# Side-chain replacements in a minibinder against a DUF1161 protein

The target, a DUF1161 domain-containing protein from Pseudomonadota: MTSILMALLIGSAGPAFAQDQLRETALQMQAGQQFAEKLIQNALPIGKTGDFQLALKEGKNWECLVRIKNGAGYGTTVTADAESPERACVKAVLALNKEKAL

The starting minibinder, 74 residues long: MSELFSPGGLPNSLEGLREFAKQLIEELNAPDAELETSVRRRKGKRIYIAEIIFPKRGNSMVLIRELDEDEEEQ

Modelled complex:
Amino acid sequence: MTSILMALLIGSAGPAFAQDQLRETALQMQAGQQFAEKLIQNALPIGKTGDFQLALKEGKNWECLVRIKNGAGYGTTVTADAESPERACVKAVLALNKEKAL
Amino acid sequence: MSELFSPGGLPNSLEGLREFAKQLIEELNAPDAELETSVRRRKGKRIYIAEIIFPKRGNSMVLIRELDEDEEEQ
């Protein structure tokens, strides 16, 4: 009786997502959000503020959307994809800064 | 283990994506997070979206699973 319950406990996990995948994704989300917050505060064009949104799309495909705030609305928006949230956000900010440098 | 998903894969159904997001919220230890899901269709694609909203931070994160319109759900 007890042994059967132990087997059912292991096999009764529904759509079991691997705990390693969940933990790795959570760590990436937390680290990526902290990095992006600092990046947005420190690396936007002079005199600009903005915000960001992270998306996990598929596999190691992260998207970072960065947009400039203009008063009560929004201006320039850039998105970029990479294999990590940090790299995606750096790509987006670099593209945004390159556009402004011209 | 990675064979149950594509590498780092997201579920290919709205119910599965919602469940993945709920388990992710638990892993983040963010019991105050809110979860909203939606489906969009564009250019022959079906797009499942799960948005995890963090009220204390005032931001959100998104999970996006894009499927060809004829692709079967799990």
């Amino acid at each position: 009786m007890t042994s059967i319950l132990m087997a059912l406990l292991i096999g009764s996990a529904g759509p079991a997502f691997a705990q390693d995948q969940l933990r790795e994704t959570a760590l990436q989300m937390q680290a990526g959000q902290q990095f992006a917050e600092k990046l947005i505060q420190n690396a936007l064009p002079i005199g600009k503020t903005g915000d960001f949104q992270l998306a996990l799309k598929e596999g190691k495909n992260w998207e970072c959307l960065v947009r400039i705030k203009n008063g009560a609305g929004y201006g320039t928006t850039v998105t970029a994809d990479a294999e990590s949230p940090e790299r995606a956000c750096v790509k987006a900010v670099l593209a945004l800064n390159k556009e402004k440098a011209l | 283990m990675s064979e149950l998903f594509s590498p780092g894969g997201l579920p290919n159904s709205l119910e599965g994506l919602r469940e993945f997001a709920k388990q992710l919220i638990e892993e983040l230890n963010a019991p105050d997070a809110e979860l909203e899901t939606s489906v969009r269709r564009r250019k022959g694609k079906r797009i499942y979206i799960a948005e995890i909203i963090f009220p204390k931070r005032g931001n959100s994160m998104v999970l996006i699973r894009e499927l060809d319109e004829d692709e079967e759900e799990q």

The site comprised a helical stretch of the target, from Phe17 to Glu37, and a strand from Asp51 to Glu58. The binder laid its first helix against the helical stretch and paired its third strand with the target's strand, while a loop near its N-terminus reached in alongside.

All structures and binding effects here were computed, and no binder was made or tested. Each variant carried one replacement and was compared with the template, the best design up to that point.

## Aspartate in place of Glu27

Aspartate in place of Glu27, in the binder's first helix, was predicted to impair binding severely. The glutamate had formed a hydrogen bond with target Gln19 and a salt bridge with Arg23. Aspartate, equally charged but shorter, only grazed Leu22, Arg23 and Ala26, suggesting that reach mattered. The binder also shifted and lost contacts with target Phe17.

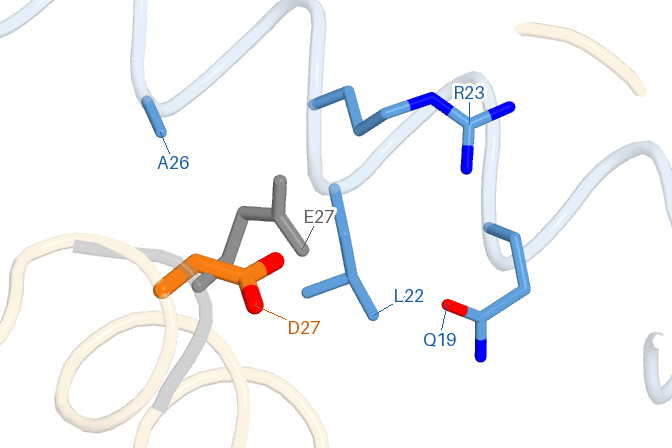
Aspartate (orange) in place of Glu27 (gray), with target Gln19, Leu22, Arg23 and Ala26 (blue). Throughout, dashed lines are the polar contacts of just the one model drawn; the text counts only contacts that most of the models share.

## Methionine in place of Phe20

Methionine in place of Phe20, in the same helix, was predicted to improve binding, and this variant became the template. The ring had touched target Phe17 and Leu22, whereas methionine touched only Leu22. Other contacts disappeared too, including a hydrogen bond from the backbone of binder Gly9 to target Gln21. The contacts thus did not explain the gain, though a flexible, unbranched side chain may have fitted more easily.

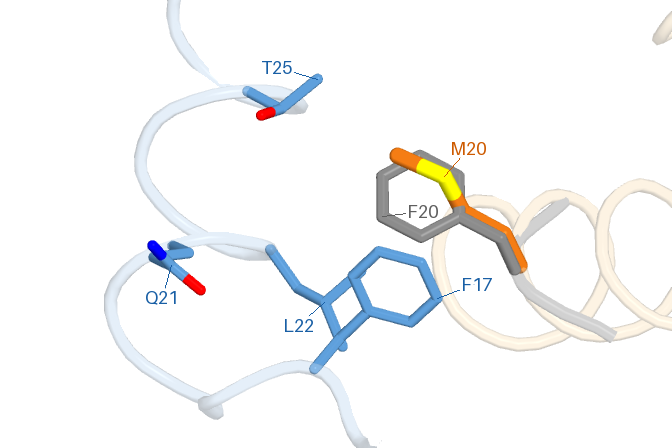
Methionine in place of Phe20, with target Phe17, Gln21, Leu22 and Thr25.

## Glutamine in place of Leu10

With glutamine in place of Leu10, in the binder's N-terminal loop, predicted binding fell sharply. Leucine had rested against target Leu56 and Lys57, its backbone hydrogen-bonded to Glu58. Glutamine touched only Glu58, and the binder moved. A polar amide was probably a poor partner for the hydrocarbon surface that leucine had covered.

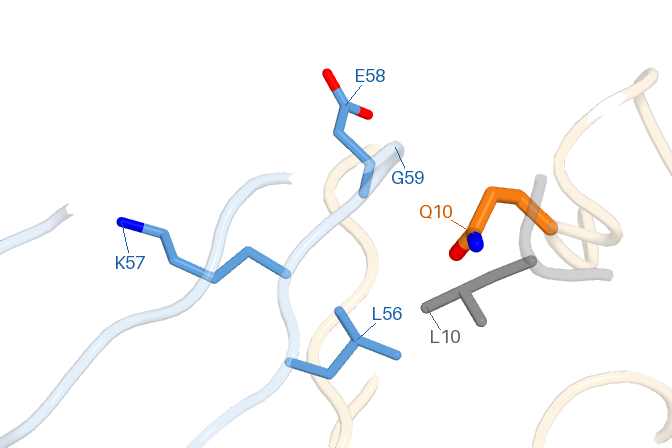
Glutamine in place of Leu10, with target Leu56, Lys57, Glu58 and Gly59.

## Leucine in place of Glu27

Leucine in place of Glu27 was predicted to impair binding greatly. In this template, the helix's glutamate lay against target Leu22 and Arg23; with leucine, no reliable binding arrangement emerged. Nonpolar bulk apparently could not substitute for a long acidic side chain beside the arginine.

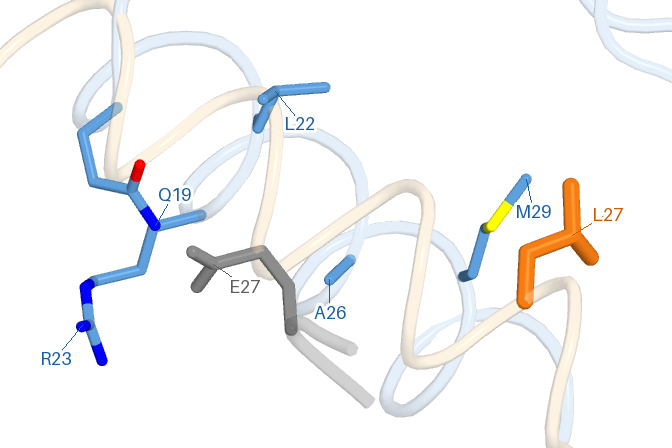
Leucine in place of Glu27, overlaid on the template's pose, with target Gln19, Leu22, Arg23, Ala26 and Met29.

## Alanine in place of Leu28

A large loss of binding was predicted for alanine in place of Leu28. From the first helix, leucine had nestled against target Ala26, Met29 and Gln30. The variant could not be placed on the target with confidence, probably because a methyl group left too much of that surface uncovered.

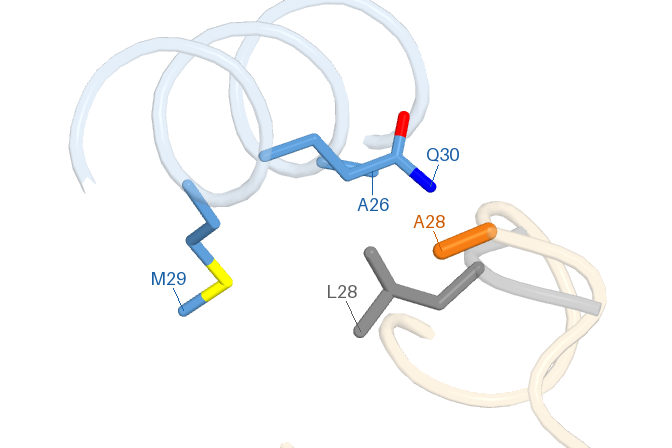
Alanine in place of Leu28, overlaid on the template's pose, with target Ala26, Met29 and Gln30.

## Glutamine in place of Met1

Glutamine in place of Met1 left predicted binding essentially unchanged, and the template was retained. Neither residue, at the very tip of the binder, made lasting contact with the target.

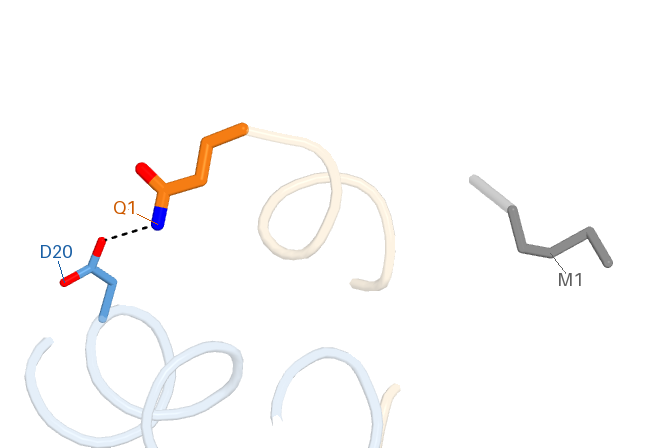
Glutamine in place of Met1, with the template overlaid on the new pose and target Asp20 shown.

## Asparagine in place of Leu10

Asparagine in place of Leu10 was predicted to impair binding severely. Its hydrogen bonding to the backbone of target Leu56 and Lys57 replaced leucine's packing against those residues, and the bond to Glu58 was lost. Polar bonds, which compete with water, seemed a poor exchange for buried nonpolar surface in this loop.

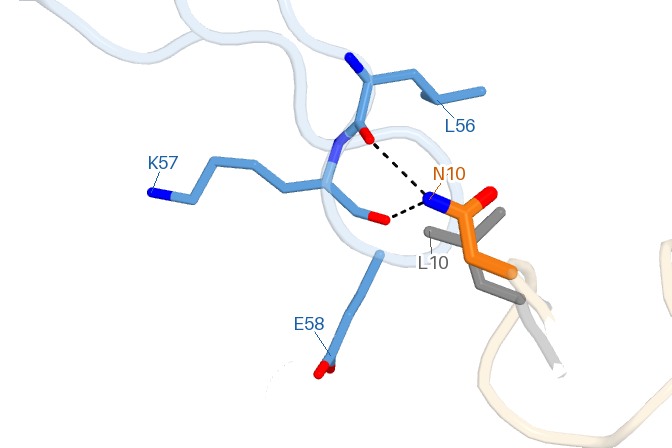
Asparagine in place of Leu10, with target Leu56, Lys57 and Glu58.

## Methionine in place of Arg65

Methionine in place of Arg65, on the binder's third strand, was predicted to impair binding. Arginine had lain along target Glu58 and formed a salt bridge with it, while uncharged methionine merely brushed it. Losing the charge pair was the likely cause, and new hydrogen bonds to target Gln33 and Gln53 elsewhere did not compensate.

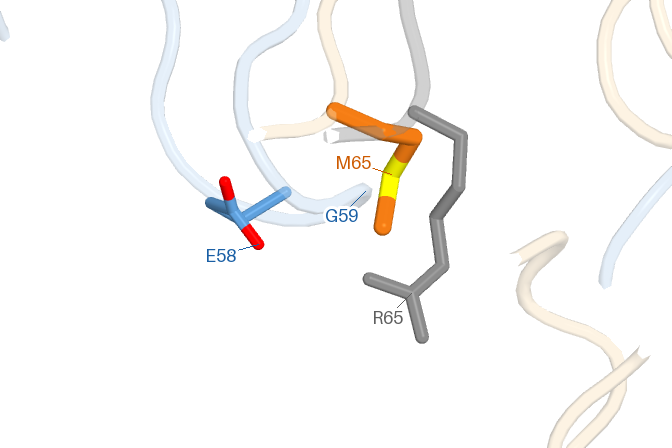
Methionine in place of Arg65, with target Glu58 and Gly59.

## Tryptophan in place of Phe5

Little change in binding was predicted for tryptophan in place of Phe5, so the template stood. Neither ring in this N-terminal loop position engaged the target consistently, which may explain why the extra bulk was tolerated.

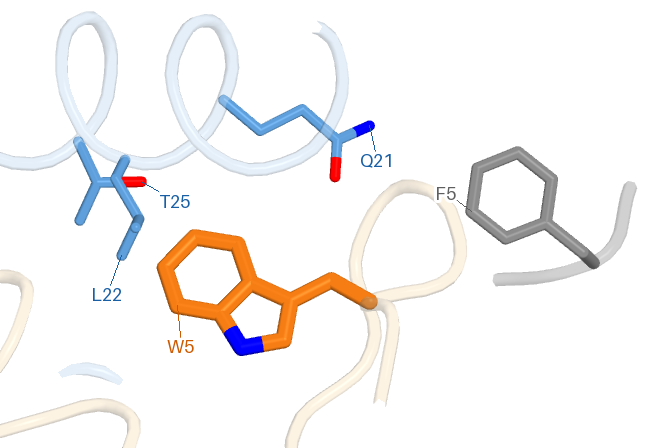
Tryptophan in place of Phe5, with the template overlaid on the new pose and target Gln21, Leu22 and Thr25 shown.

## Proline in place of Met20

Proline in place of Met20 was predicted to impair binding greatly. Methionine had leaned on target Leu22, but the variant found no convincing position on the target. Proline lacks the backbone hydrogen that a helix needs, so it may have distorted the first helix as well as removing that contact.

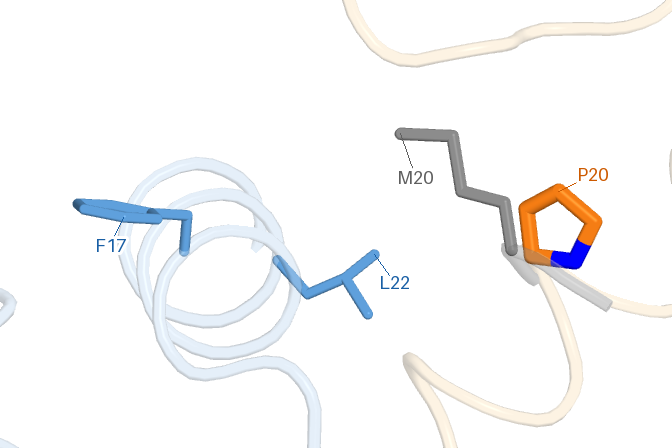
Proline in place of Met20, with target Phe17 and Leu22.

## Tryptophan in place of Met20

Predicted binding dropped steeply with tryptophan in place of Met20. Both side chains touched target Leu22, so the contacts offered no explanation. Since methionine had also outperformed phenylalanine, large rigid rings may have suited this helix position poorly.

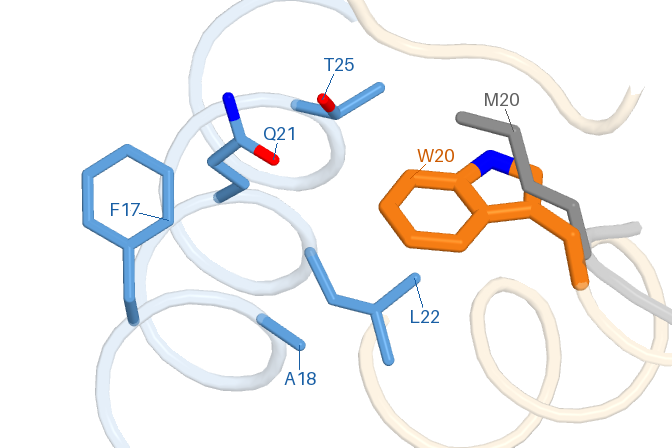
Tryptophan in place of Met20, with target Phe17, Ala18, Gln21, Leu22 and Thr25.

## Valine in place of Glu27

Valine in place of Glu27 was predicted to impair binding severely. Glutamate's contacts with target Leu22 and Arg23 gave way to an uncertain complex. Valine offered neither length nor charge, and its branching close to the backbone may also have weakened the helix.

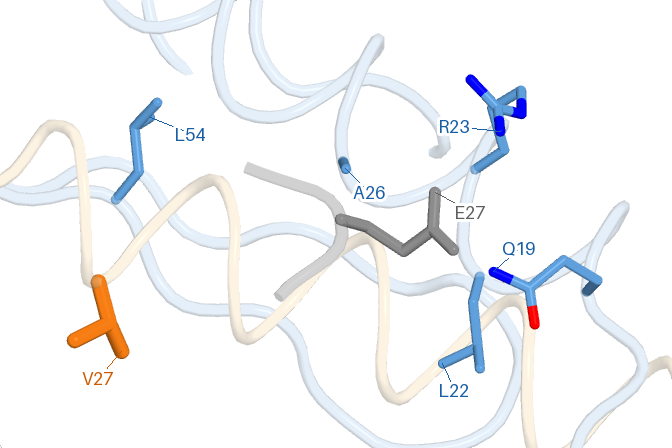
Valine in place of Glu27, overlaid on the template's pose, with target Gln19, Leu22, Arg23, Ala26 and Leu54.

## Tyrosine in place of Glu27

For tyrosine in place of Glu27, the prediction was much weaker binding, with no dependable placement of the binder. Tyrosine had length and a polar tip, but its neutral ring evidently could not stand in for glutamate beside target Leu22 and Arg23. The position appeared to need reach and negative charge together.

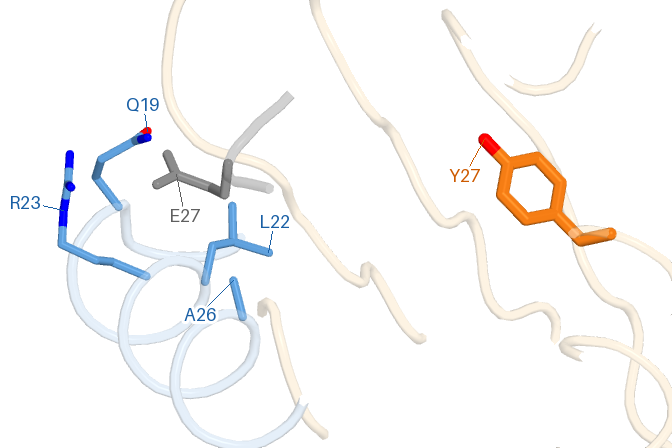
Tyrosine in place of Glu27, overlaid on the template's pose, with target Gln19, Leu22, Arg23 and Ala26.

## Valine in place of Glu51

Valine in place of Glu51, on the binder's second strand, was predicted to impair binding. Glutamate had lightly touched target Gln53, whereas valine made no persistent contact. Binder Asn59 gained a hydrogen bond to target Glu37, yet the net loss suggested that a polar partner for Gln53 was useful.

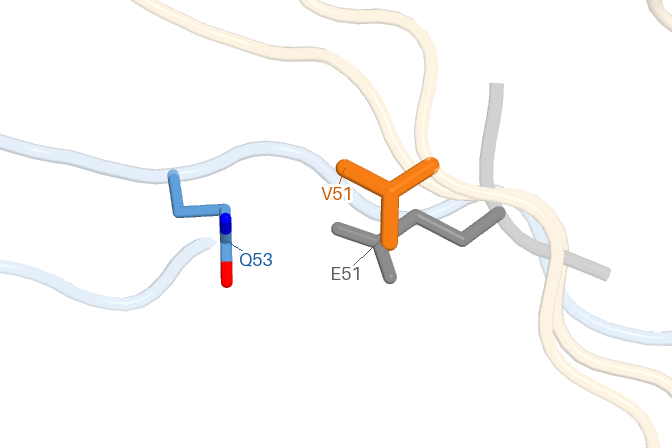
Valine in place of Glu51, with target Gln53.

## Serine in place of Pro11

Serine in place of Pro11 was predicted to impair binding greatly. Neither loop residue held steady contact with the target here, so direct contacts could not account for the loss. Proline's rigid ring may have kept the neighboring Leu10 in position.

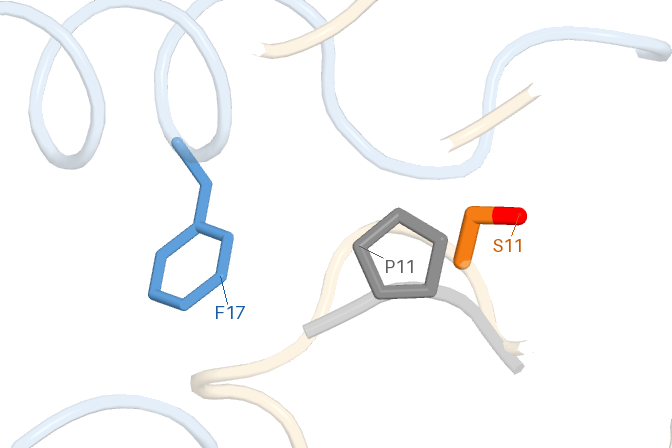
Serine in place of Pro11, with target Phe17.

## Serine in place of Leu10

Much poorer binding was predicted with serine in place of Leu10. Probably too small and polar to cover target Leu56 and Lys57, serine kept none of leucine's contacts. The binder shifted, and its Arg65 lost the salt bridge to target Glu58.

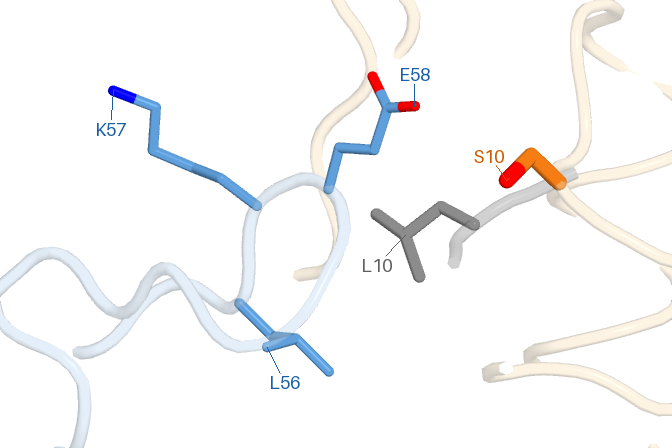
Serine in place of Leu10, with target Leu56, Lys57 and Glu58.

## Aspartate in place of Leu10

Aspartate in place of Leu10 was predicted to impair binding severely, leaving no well-defined complex. Like the other polar residues tried here, it presumably could not reproduce leucine's packing against target Leu56 and Lys57. Repulsion from Glu58 may have added to the cost.

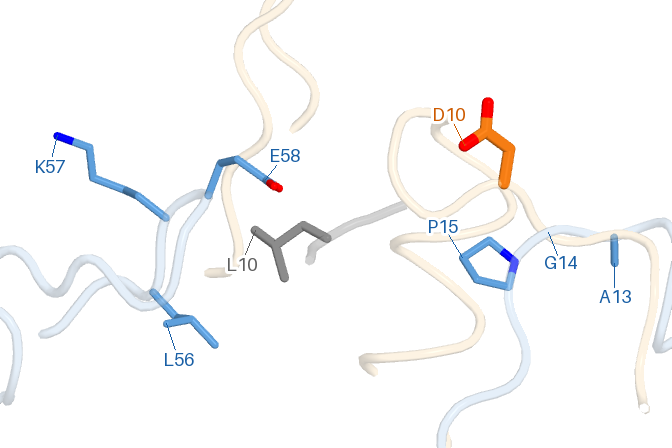
Aspartate in place of Leu10, overlaid on the template's pose, with target Ala13, Gly14, Pro15, Leu56, Lys57 and Glu58.

## Valine in place of Leu28

With valine in place of Leu28, predicted binding suffered heavily. Valine still met target Ala26, Met29 and Gln30, but the binder shifted, and its Leu24, Glu27 and Met61 lost contacts with target Met29, Leu22 and Gln33, respectively. Taken with the alanine result, this suggested that leucine's length helped seat the whole helix.

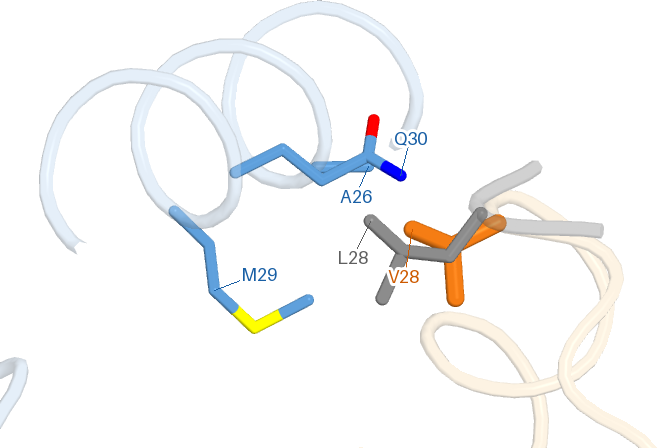
Valine in place of Leu28, with target Ala26, Met29 and Gln30.

## Alanine in place of Val62

Alanine in place of Val62, on the third strand, was predicted to improve binding and was carried forward. It preserved valine's backbone hydrogen bonds to target Leu54 and Leu56 and its contact with Ala55, while also touching Gln53. Binder Glu51 gained a hydrogen bond to Gln53, and Arg57 one to target Gln33. The smaller side chain may have let the surfaces settle closer together.

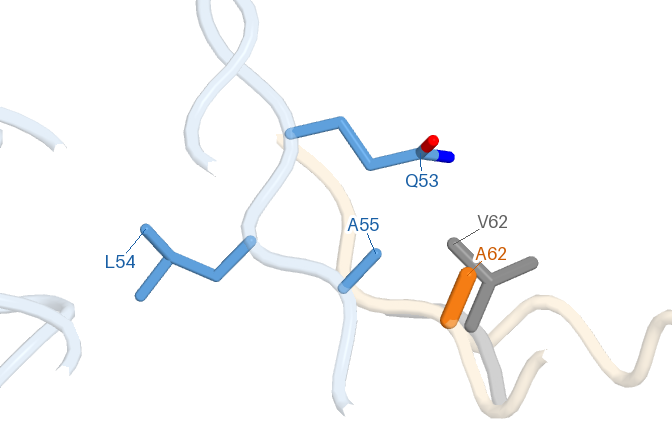
Alanine in place of Val62, with target Gln53, Leu54 and Ala55.

## What the predictions favored

The best design combined methionine in place of Phe20 with alanine in place of Val62. Its modelled interface was confident, and it was predicted to bind far better than the starting design.

Its sequence: MSELFSPGGLPNSLEGLREMAKQLIEELNAPDAELETSVRRRKGKRIYIAEIIFPKRGNSMALIRELDEDEEEQ

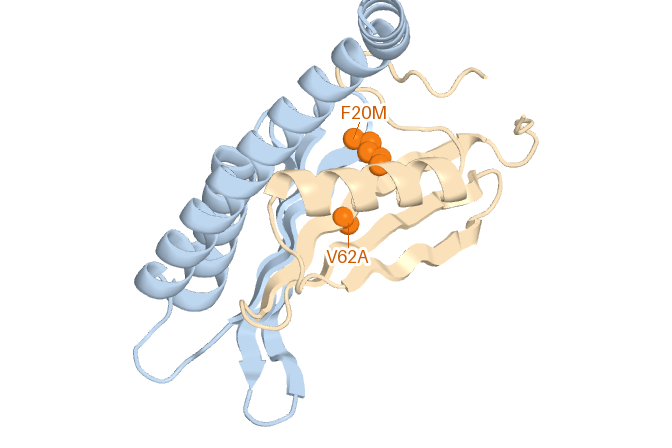
The final complex, with the target pale blue, the binder pale orange and the replaced side chains as orange spheres.

The predictions favored a binder strand paired with the backbone of target Phe52, Leu54 and Leu56, with small alanine preferred to valine at binder position 62. Around it, binder Arg65 supplied a positive charge for target Glu58, and Glu51 a polar partner for Gln53; nonpolar replacements of either were unfavorable. Binder Arg57 and Asn59 bonded to target Gln33 and Glu37, although neither was varied.

On the binder's first helix, the preferred residues were flexible methionine at 20 against target Leu22, long acidic glutamate at 27 beside Gln19 and Arg23, and leucine at 28 over Ala26 and Gln30. The loop did best with Leu10 against target Leu56 and Lys57, followed by Pro11, while positions 1 and 5 tolerated the replacements tried. The predictions argued against polar residues at 10, serine at 11, aromatic rings or proline at 20, a shorter or uncharged residue at 27, and anything smaller than leucine at 28.